# Mutations in a minibinder against TnpB

The target was the IS66 family insertion sequence element accessory protein TnpB.

Target sequence: MGIEAVCGAAESKSGMYWVVGASVDFRCGAERLLMQVREVLGRNPLDGSAFVFRNRRSNRIKVLRVDAQGVWLATRRLHEGRFCWVSALEPMASLTRRQFRWLCAGVDWQRLSASLPLEMQV

Starting binder sequence: MPPYKIKIGGLNFSVYHEQKNGDYVLFLALVKDKKGKTREAVVIVKVEDYEKKIDPSYLSVEYLDDQ

All structures and changes in binding were computed, and none was checked by experiment.

## Y16S

Y16S, in the binder's second strand, lowered predicted affinity relative to the starting design. Serine kept a hydroxyl group but gave up the aromatic ring. Neither binder could be placed reliably on the target, so no contact explained the loss. The starting design remained the current lead.

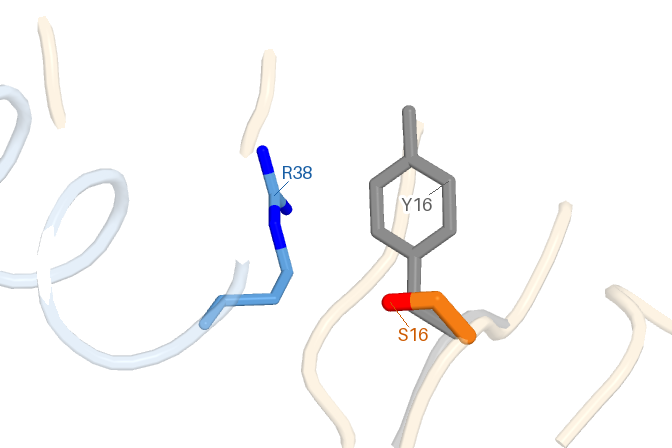
Y16S near target Arg38, with the old binder laid onto the new pose, the old side chain in gray, the new one in orange and the target's residues in blue. These views use one predicted model apiece and draw its polar contacts as dashes; the discussion ignores those that don't recur across predictions.

## Y16M and H17N

Together, Y16M and H17N were expected to reduce affinity. They replaced adjacent rings in the second strand with a flexible thioether and a small amide. The binding geometry remained uncertain, and neither mutation could be blamed individually. Both were dropped.

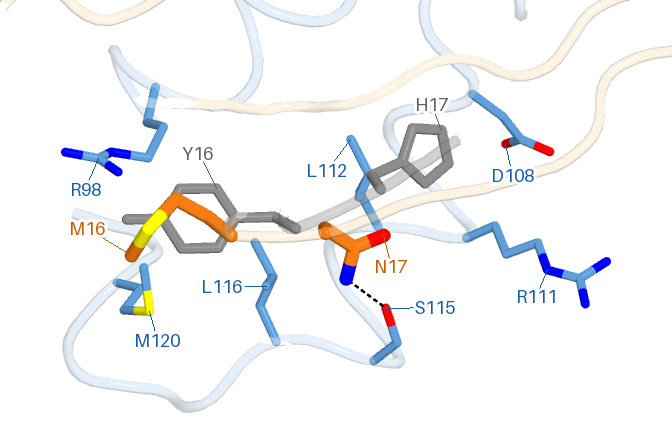
Y16M and H17N, with target residues including Arg98, Asp108, Arg111 and Leu112.

## V42F

The predicted effect of V42F was negative. A large aromatic group took the place of a compact, β-branched residue well suited to the fourth strand. Without a dependable model of either complex, the cause stayed open, and valine was retained.

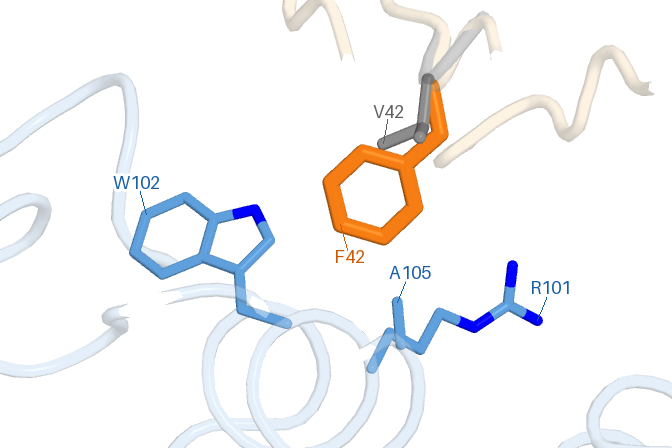
V42F beside target Arg101, Trp102 and Ala105, with the old binder superimposed on the new pose.

## Q19D

Predicted affinity fell with Q19D, which shortened a second-strand side chain and made it negatively charged. Again, no partners on the target could be assigned with confidence. The starting design stayed in place.

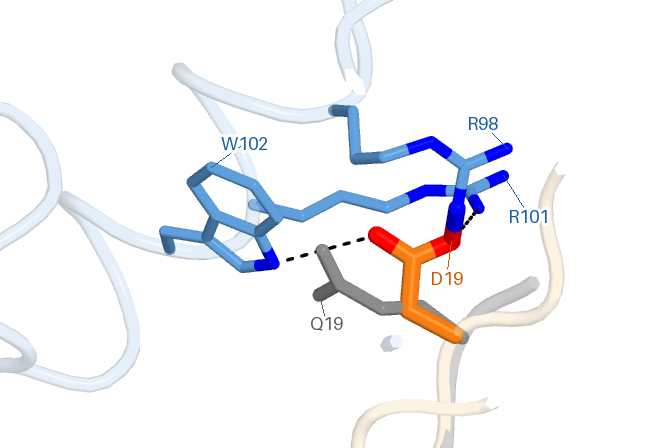
Q19D with target Arg98, Arg101 and Trp102, the old binder overlaid on the new pose.

## D23N

D23N, in a binder loop, was expected to enhance affinity. Unlike its parent, this design adopted a well-defined position on the target. Binder Asn23 lay against target Glu80, also a loop residue, and hydrogen-bonded to it through both backbone and side chain. An aspartate there would probably have repelled the glutamate, whereas the similarly sized amide was neutral and could donate a hydrogen bond. This design became the current lead.

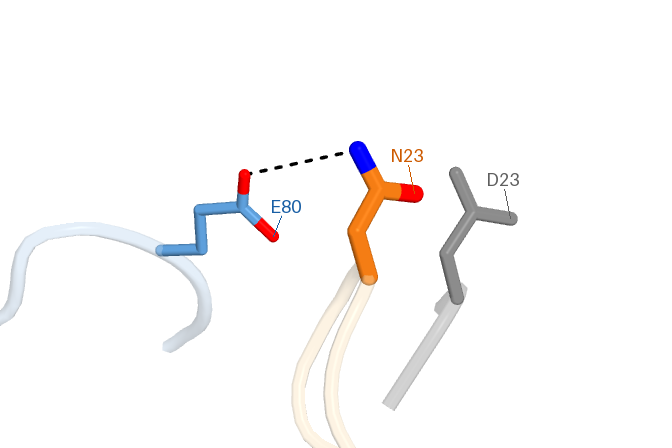
D23N beside target Glu80.

## N21L and N23S

With N21L and N23S, predicted affinity was lower. In the second strand, binder Asn21 had hydrogen-bonded to the backbone of target Gly106; leucine, lacking a polar side chain, rested against target Glu80 and Gly81 instead. In the binder loop, Ser23 preserved the hydrogen bonds to Glu80 but lost asparagine's packing. Either loss could have mattered, and both asparagines were kept.

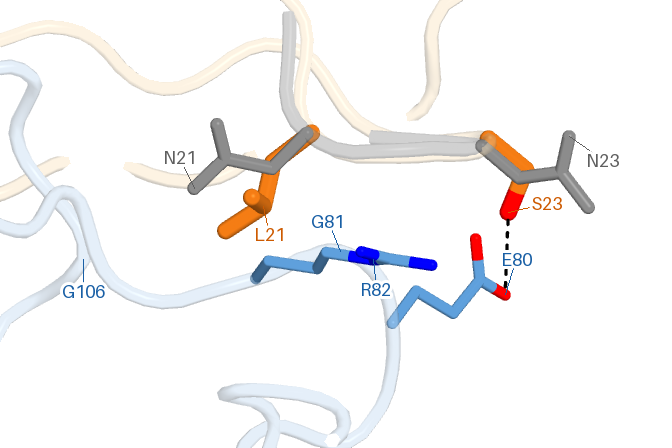
N21L and N23S with target Glu80, Gly81, Arg82 and Gly106.

## S14I

S14I had a strongly negative predicted effect. Binder Ser14, in the second strand, had made no persistent contact with the target, yet with the bulkier, nonpolar isoleucine the complex could no longer be modelled reliably. The contacts offered no explanation, and the current lead was unchanged.

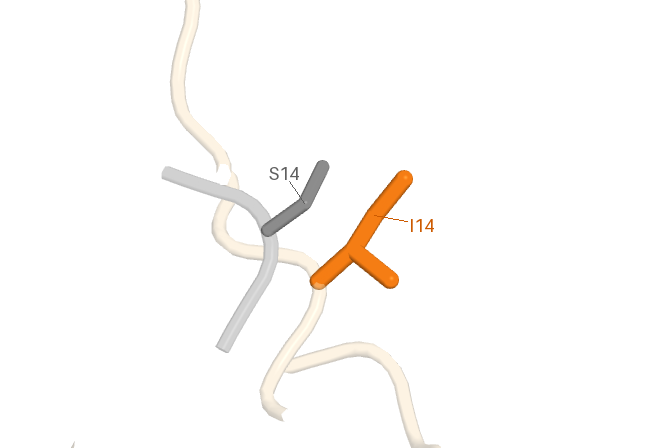
S14I, with no target residue near enough to be drawn.

## L26Y

L26Y, in the third strand, was expected to hurt binding. Both leucine and tyrosine packed against target Val107, but the binder sat differently on the target after the mutation. The longer, more rigid side chain may have fitted the earlier arrangement poorly. Leucine stayed.

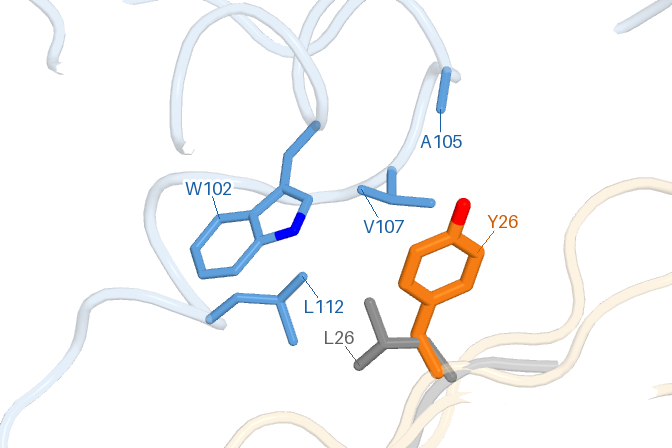
L26Y among target Trp102, Ala105, Val107 and Leu112, with the old binder laid onto the new pose.

## I44R and D66P

Predicted affinity rose sharply with I44R and D66P. In the fourth strand, binder Ile44 had lacked a steady partner, whereas arginine reached the backbone of target Ala105 and formed a hydrogen bond, despite the nearby positive charge of target Arg76. Binder Asp66, in a loop, had been close to the similarly charged target Glu4; proline removed that pairing and packed against Arg101 in a target helix.

Elsewhere, binder Asn21 gained packing with target Gly81 and a hydrogen bond to the backbone of target Arg82. Binder Tyr16 and Leu26 lost their packing with target Leu112 and Val107, respectively, and the backbone of binder Leu64 lost its hydrogen bond to Arg101. The new contacts and relief of acidic repulsion plausibly outweighed these costs, although neither mutation could be credited alone. Both were carried forward in the current lead.

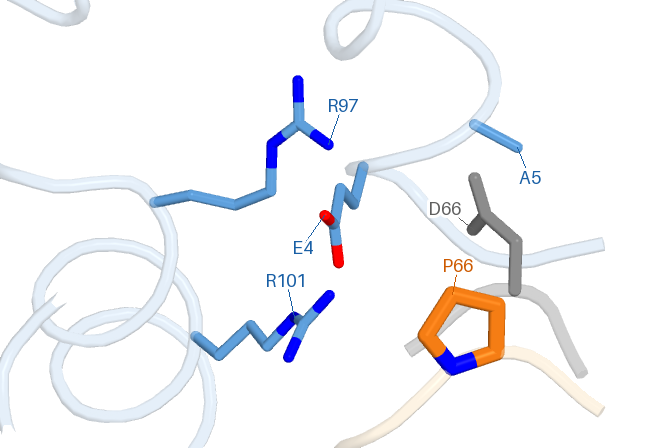
D66P with target Glu4, Ala5, Arg97 and Arg101.

## Q19D and L26F

Combining Q19D with L26F was expected to reduce affinity greatly. Binder Gln19 had hydrogen-bonded to the backbone of target Gly106 and Asp108 while packing against Val107 and Asp108. Binder Leu26 had only grazed target Ala105, Gly106 and Val107. The new design had no trustworthy placement and was set aside.

Aspartate could not donate hydrogen bonds as the amide did, and might have repelled Asp108. That reading agreed with the earlier result for Q19D alone, though phenylalanine's bulk may have contributed.

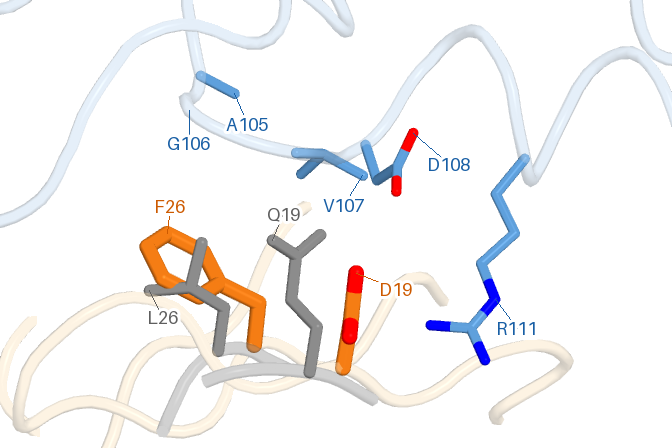
Q19D and L26F with target Ala105, Gly106, Val107, Asp108 and Arg111.

## H17V

Predicted affinity was much lower with H17V. Valine, like histidine, packed from the second strand against Leu112 in a target helix. Binder Tyr16 lost a hydrogen bond to target Arg98, while binder Leu30 and Glu40 gained contact with target Met120, and binder Arg44 was no longer near target Arg76. These mixed changes did not readily explain so large a decline. Histidine was retained.

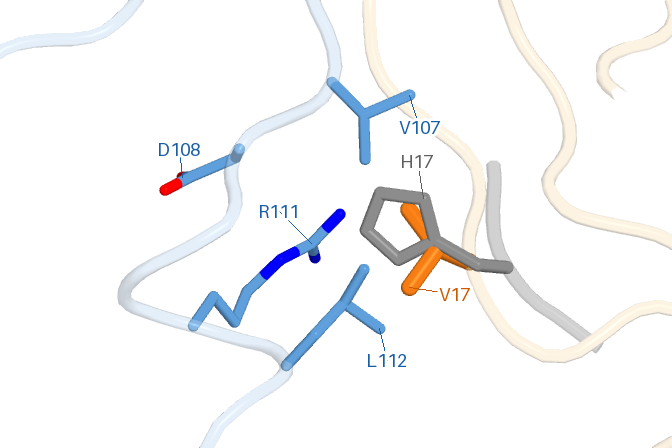
H17V with target Val107, Asp108, Arg111 and Leu112.

## E40D and E62M

The joint predicted effect of E40D and E62M was strongly negative. In the fourth strand, binder Glu40 had formed a salt bridge with target Arg98 and a hydrogen bond with target Trp102; aspartate kept only the bridge. In the fifth strand, binder Glu62 had paired with target Arg76, whereas uncharged methionine found no lasting partner.

Binder Asn21 also lost its contacts with target Gly81 and Arg82, and binder Asn23 lost a hydrogen bond to target Glu80. New packing by binder Tyr16 and Leu28 apparently did not compensate. Neither mutation was kept.

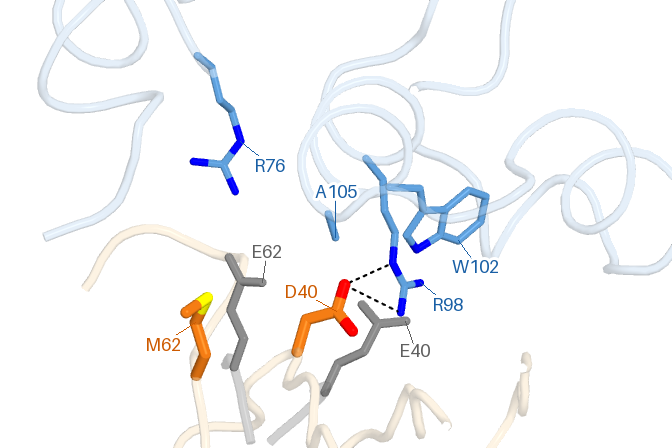
E40D and E62M with target Arg76, Arg98, Trp102 and Ala105.

## V42L

V42L caused a steep fall in predicted affinity. Both side chains only brushed target Ala105 and Val107, and the contact changes lay elsewhere. Binder Asn21 lost its hold on target Gly81 and Arg82, and binder Tyr16 traded a hydrogen bond with target Arg98 for packing against target Leu112. Binder Leu28 and Leu64 gained contacts with target Val107 and Arg101, respectively.

Taken with V42F, this suggested that the small, β-branched valine supported the strand's shape or seating better than larger residues. The current lead stood.

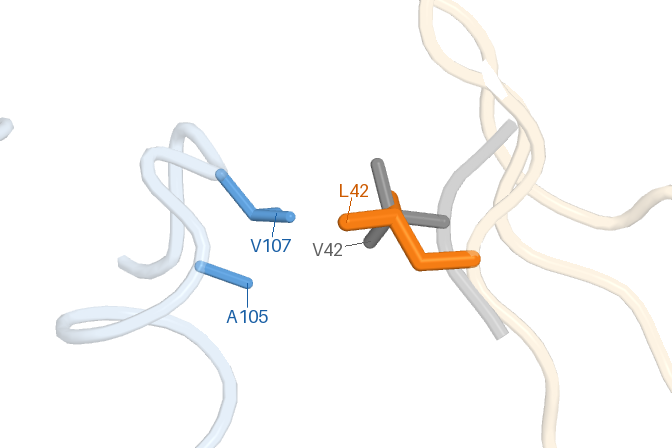
V42L beside target Ala105 and Val107.

## E40D

On its own, E40D was expected to reduce affinity. The salt bridge to target Arg98 survived, but the hydrogen bond to target Trp102 disappeared again. Aspartate, one methylene shorter, probably could not reach both helical residues. Added contacts from binder Leu26, Leu28 and Leu64 did not offset the change, so glutamate stayed. The decline was smaller than with E40D and E62M together, suggesting that E62M had carried its own cost.

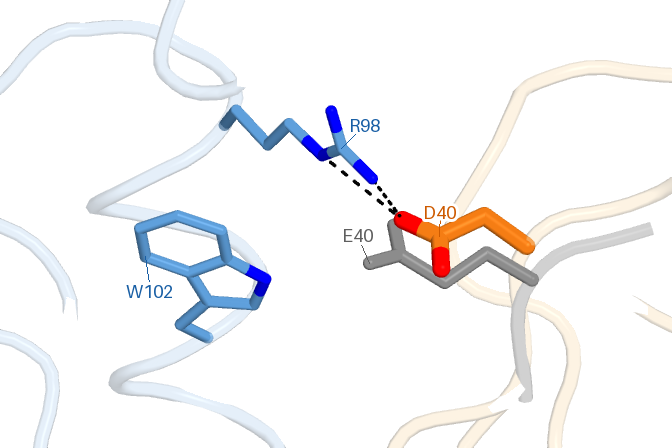
E40D with target Arg98 and Trp102.

## Y24L

Y24L, in the third strand, raised predicted affinity. Leucine lay against target Glu80 just as tyrosine had, so the contacts did not reveal the cause. A smaller aliphatic group may have fitted more easily against the glutamate's methylene groups. This design became the current lead.

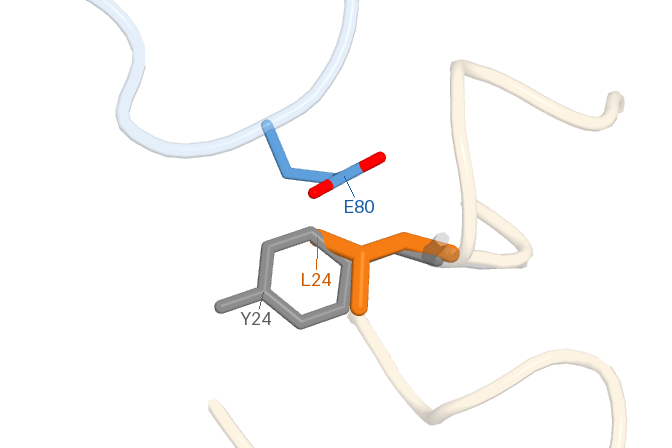
Y24L beside target Glu80.

## Y16D and E62Q

Y16D with E62Q was expected to hurt binding substantially. Binder Tyr16 had made only glancing contact with target Arg98, and aspartate made no stable contact. Binder Gln62, similar in size to glutamate but neutral, lost the salt bridge and merely skimmed target Arg76 and Ala105. Binder Leu26 gained packing against target Gly106 and Val107.

The missing charge pair was a plausible cause, consistent with the E62M design, but every design that replaced Tyr16 had also fared worse. Neither mutation was adopted.

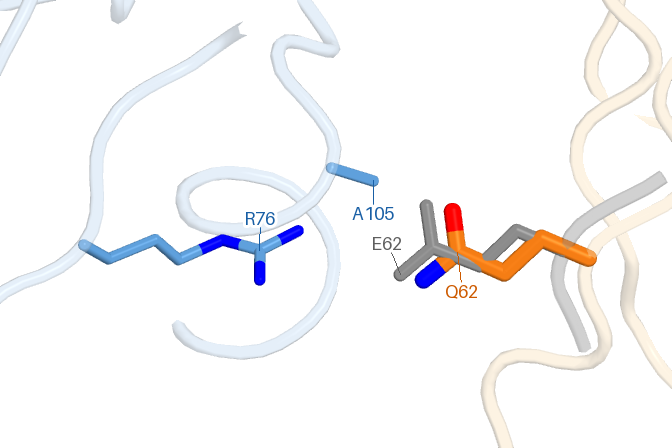
E62Q with target Arg76 and Ala105.

## The final design

The best design of the series carried D23N, Y24L, I44R and D66P. Its predicted affinity was far higher than that of the starting design, and its interface was modelled with confidence.

Final binder sequence: MPPYKIKIGGLNFSVYHEQKNGNLVLFLALVKDKKGKTREAVVRVKVEDYEKKIDPSYLSVEYLDPQ

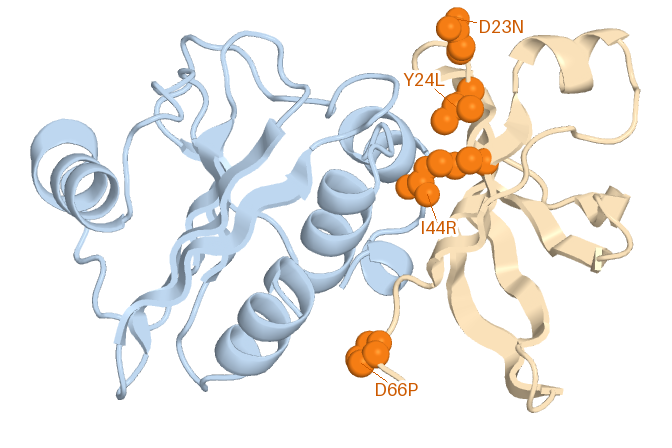
The whole final complex, with the target in pale blue, the binder in pale orange and the side chains that differ from the start as orange spheres.

## What the predictions favored

Along the target's loops, the predictions favored neutral amides able to donate hydrogen bonds. Binder Gln19 engaged the backbone of target Gly106 and Asp108, binder Asn21 the backbone of target Arg82 and Gly106, and binder Asn23 the acidic target Glu80. Leucine was preferred to tyrosine at binder position 24, against that same glutamate.

Opposite target Arg98 and Arg76, they favored glutamates at binder positions 40 and 62, with the full length of Glu40 apparently needed to reach target Trp102 too. The target's helices also received packing from binder His17 on Leu112 and binder Leu28 on Trp102 and Leu112, plus a hydrogen bond from the backbone of binder Glu18 to Arg111. Binder Arg44 and Pro66 were favored as a pair, contacting the backbone of target Ala105 and packing against target Arg101, respectively.

On the binder, the predictions argued against aspartate at positions 19 and 23, near the target's acidic residues, and against shortening Glu40 or enlarging Leu26 or Val42. Neutralizing Glu62 also appeared costly, though it was tested only in combination. Ser14, Tyr16 and His17 were best left alone among the variants tried, even where direct contacts gave little reason why.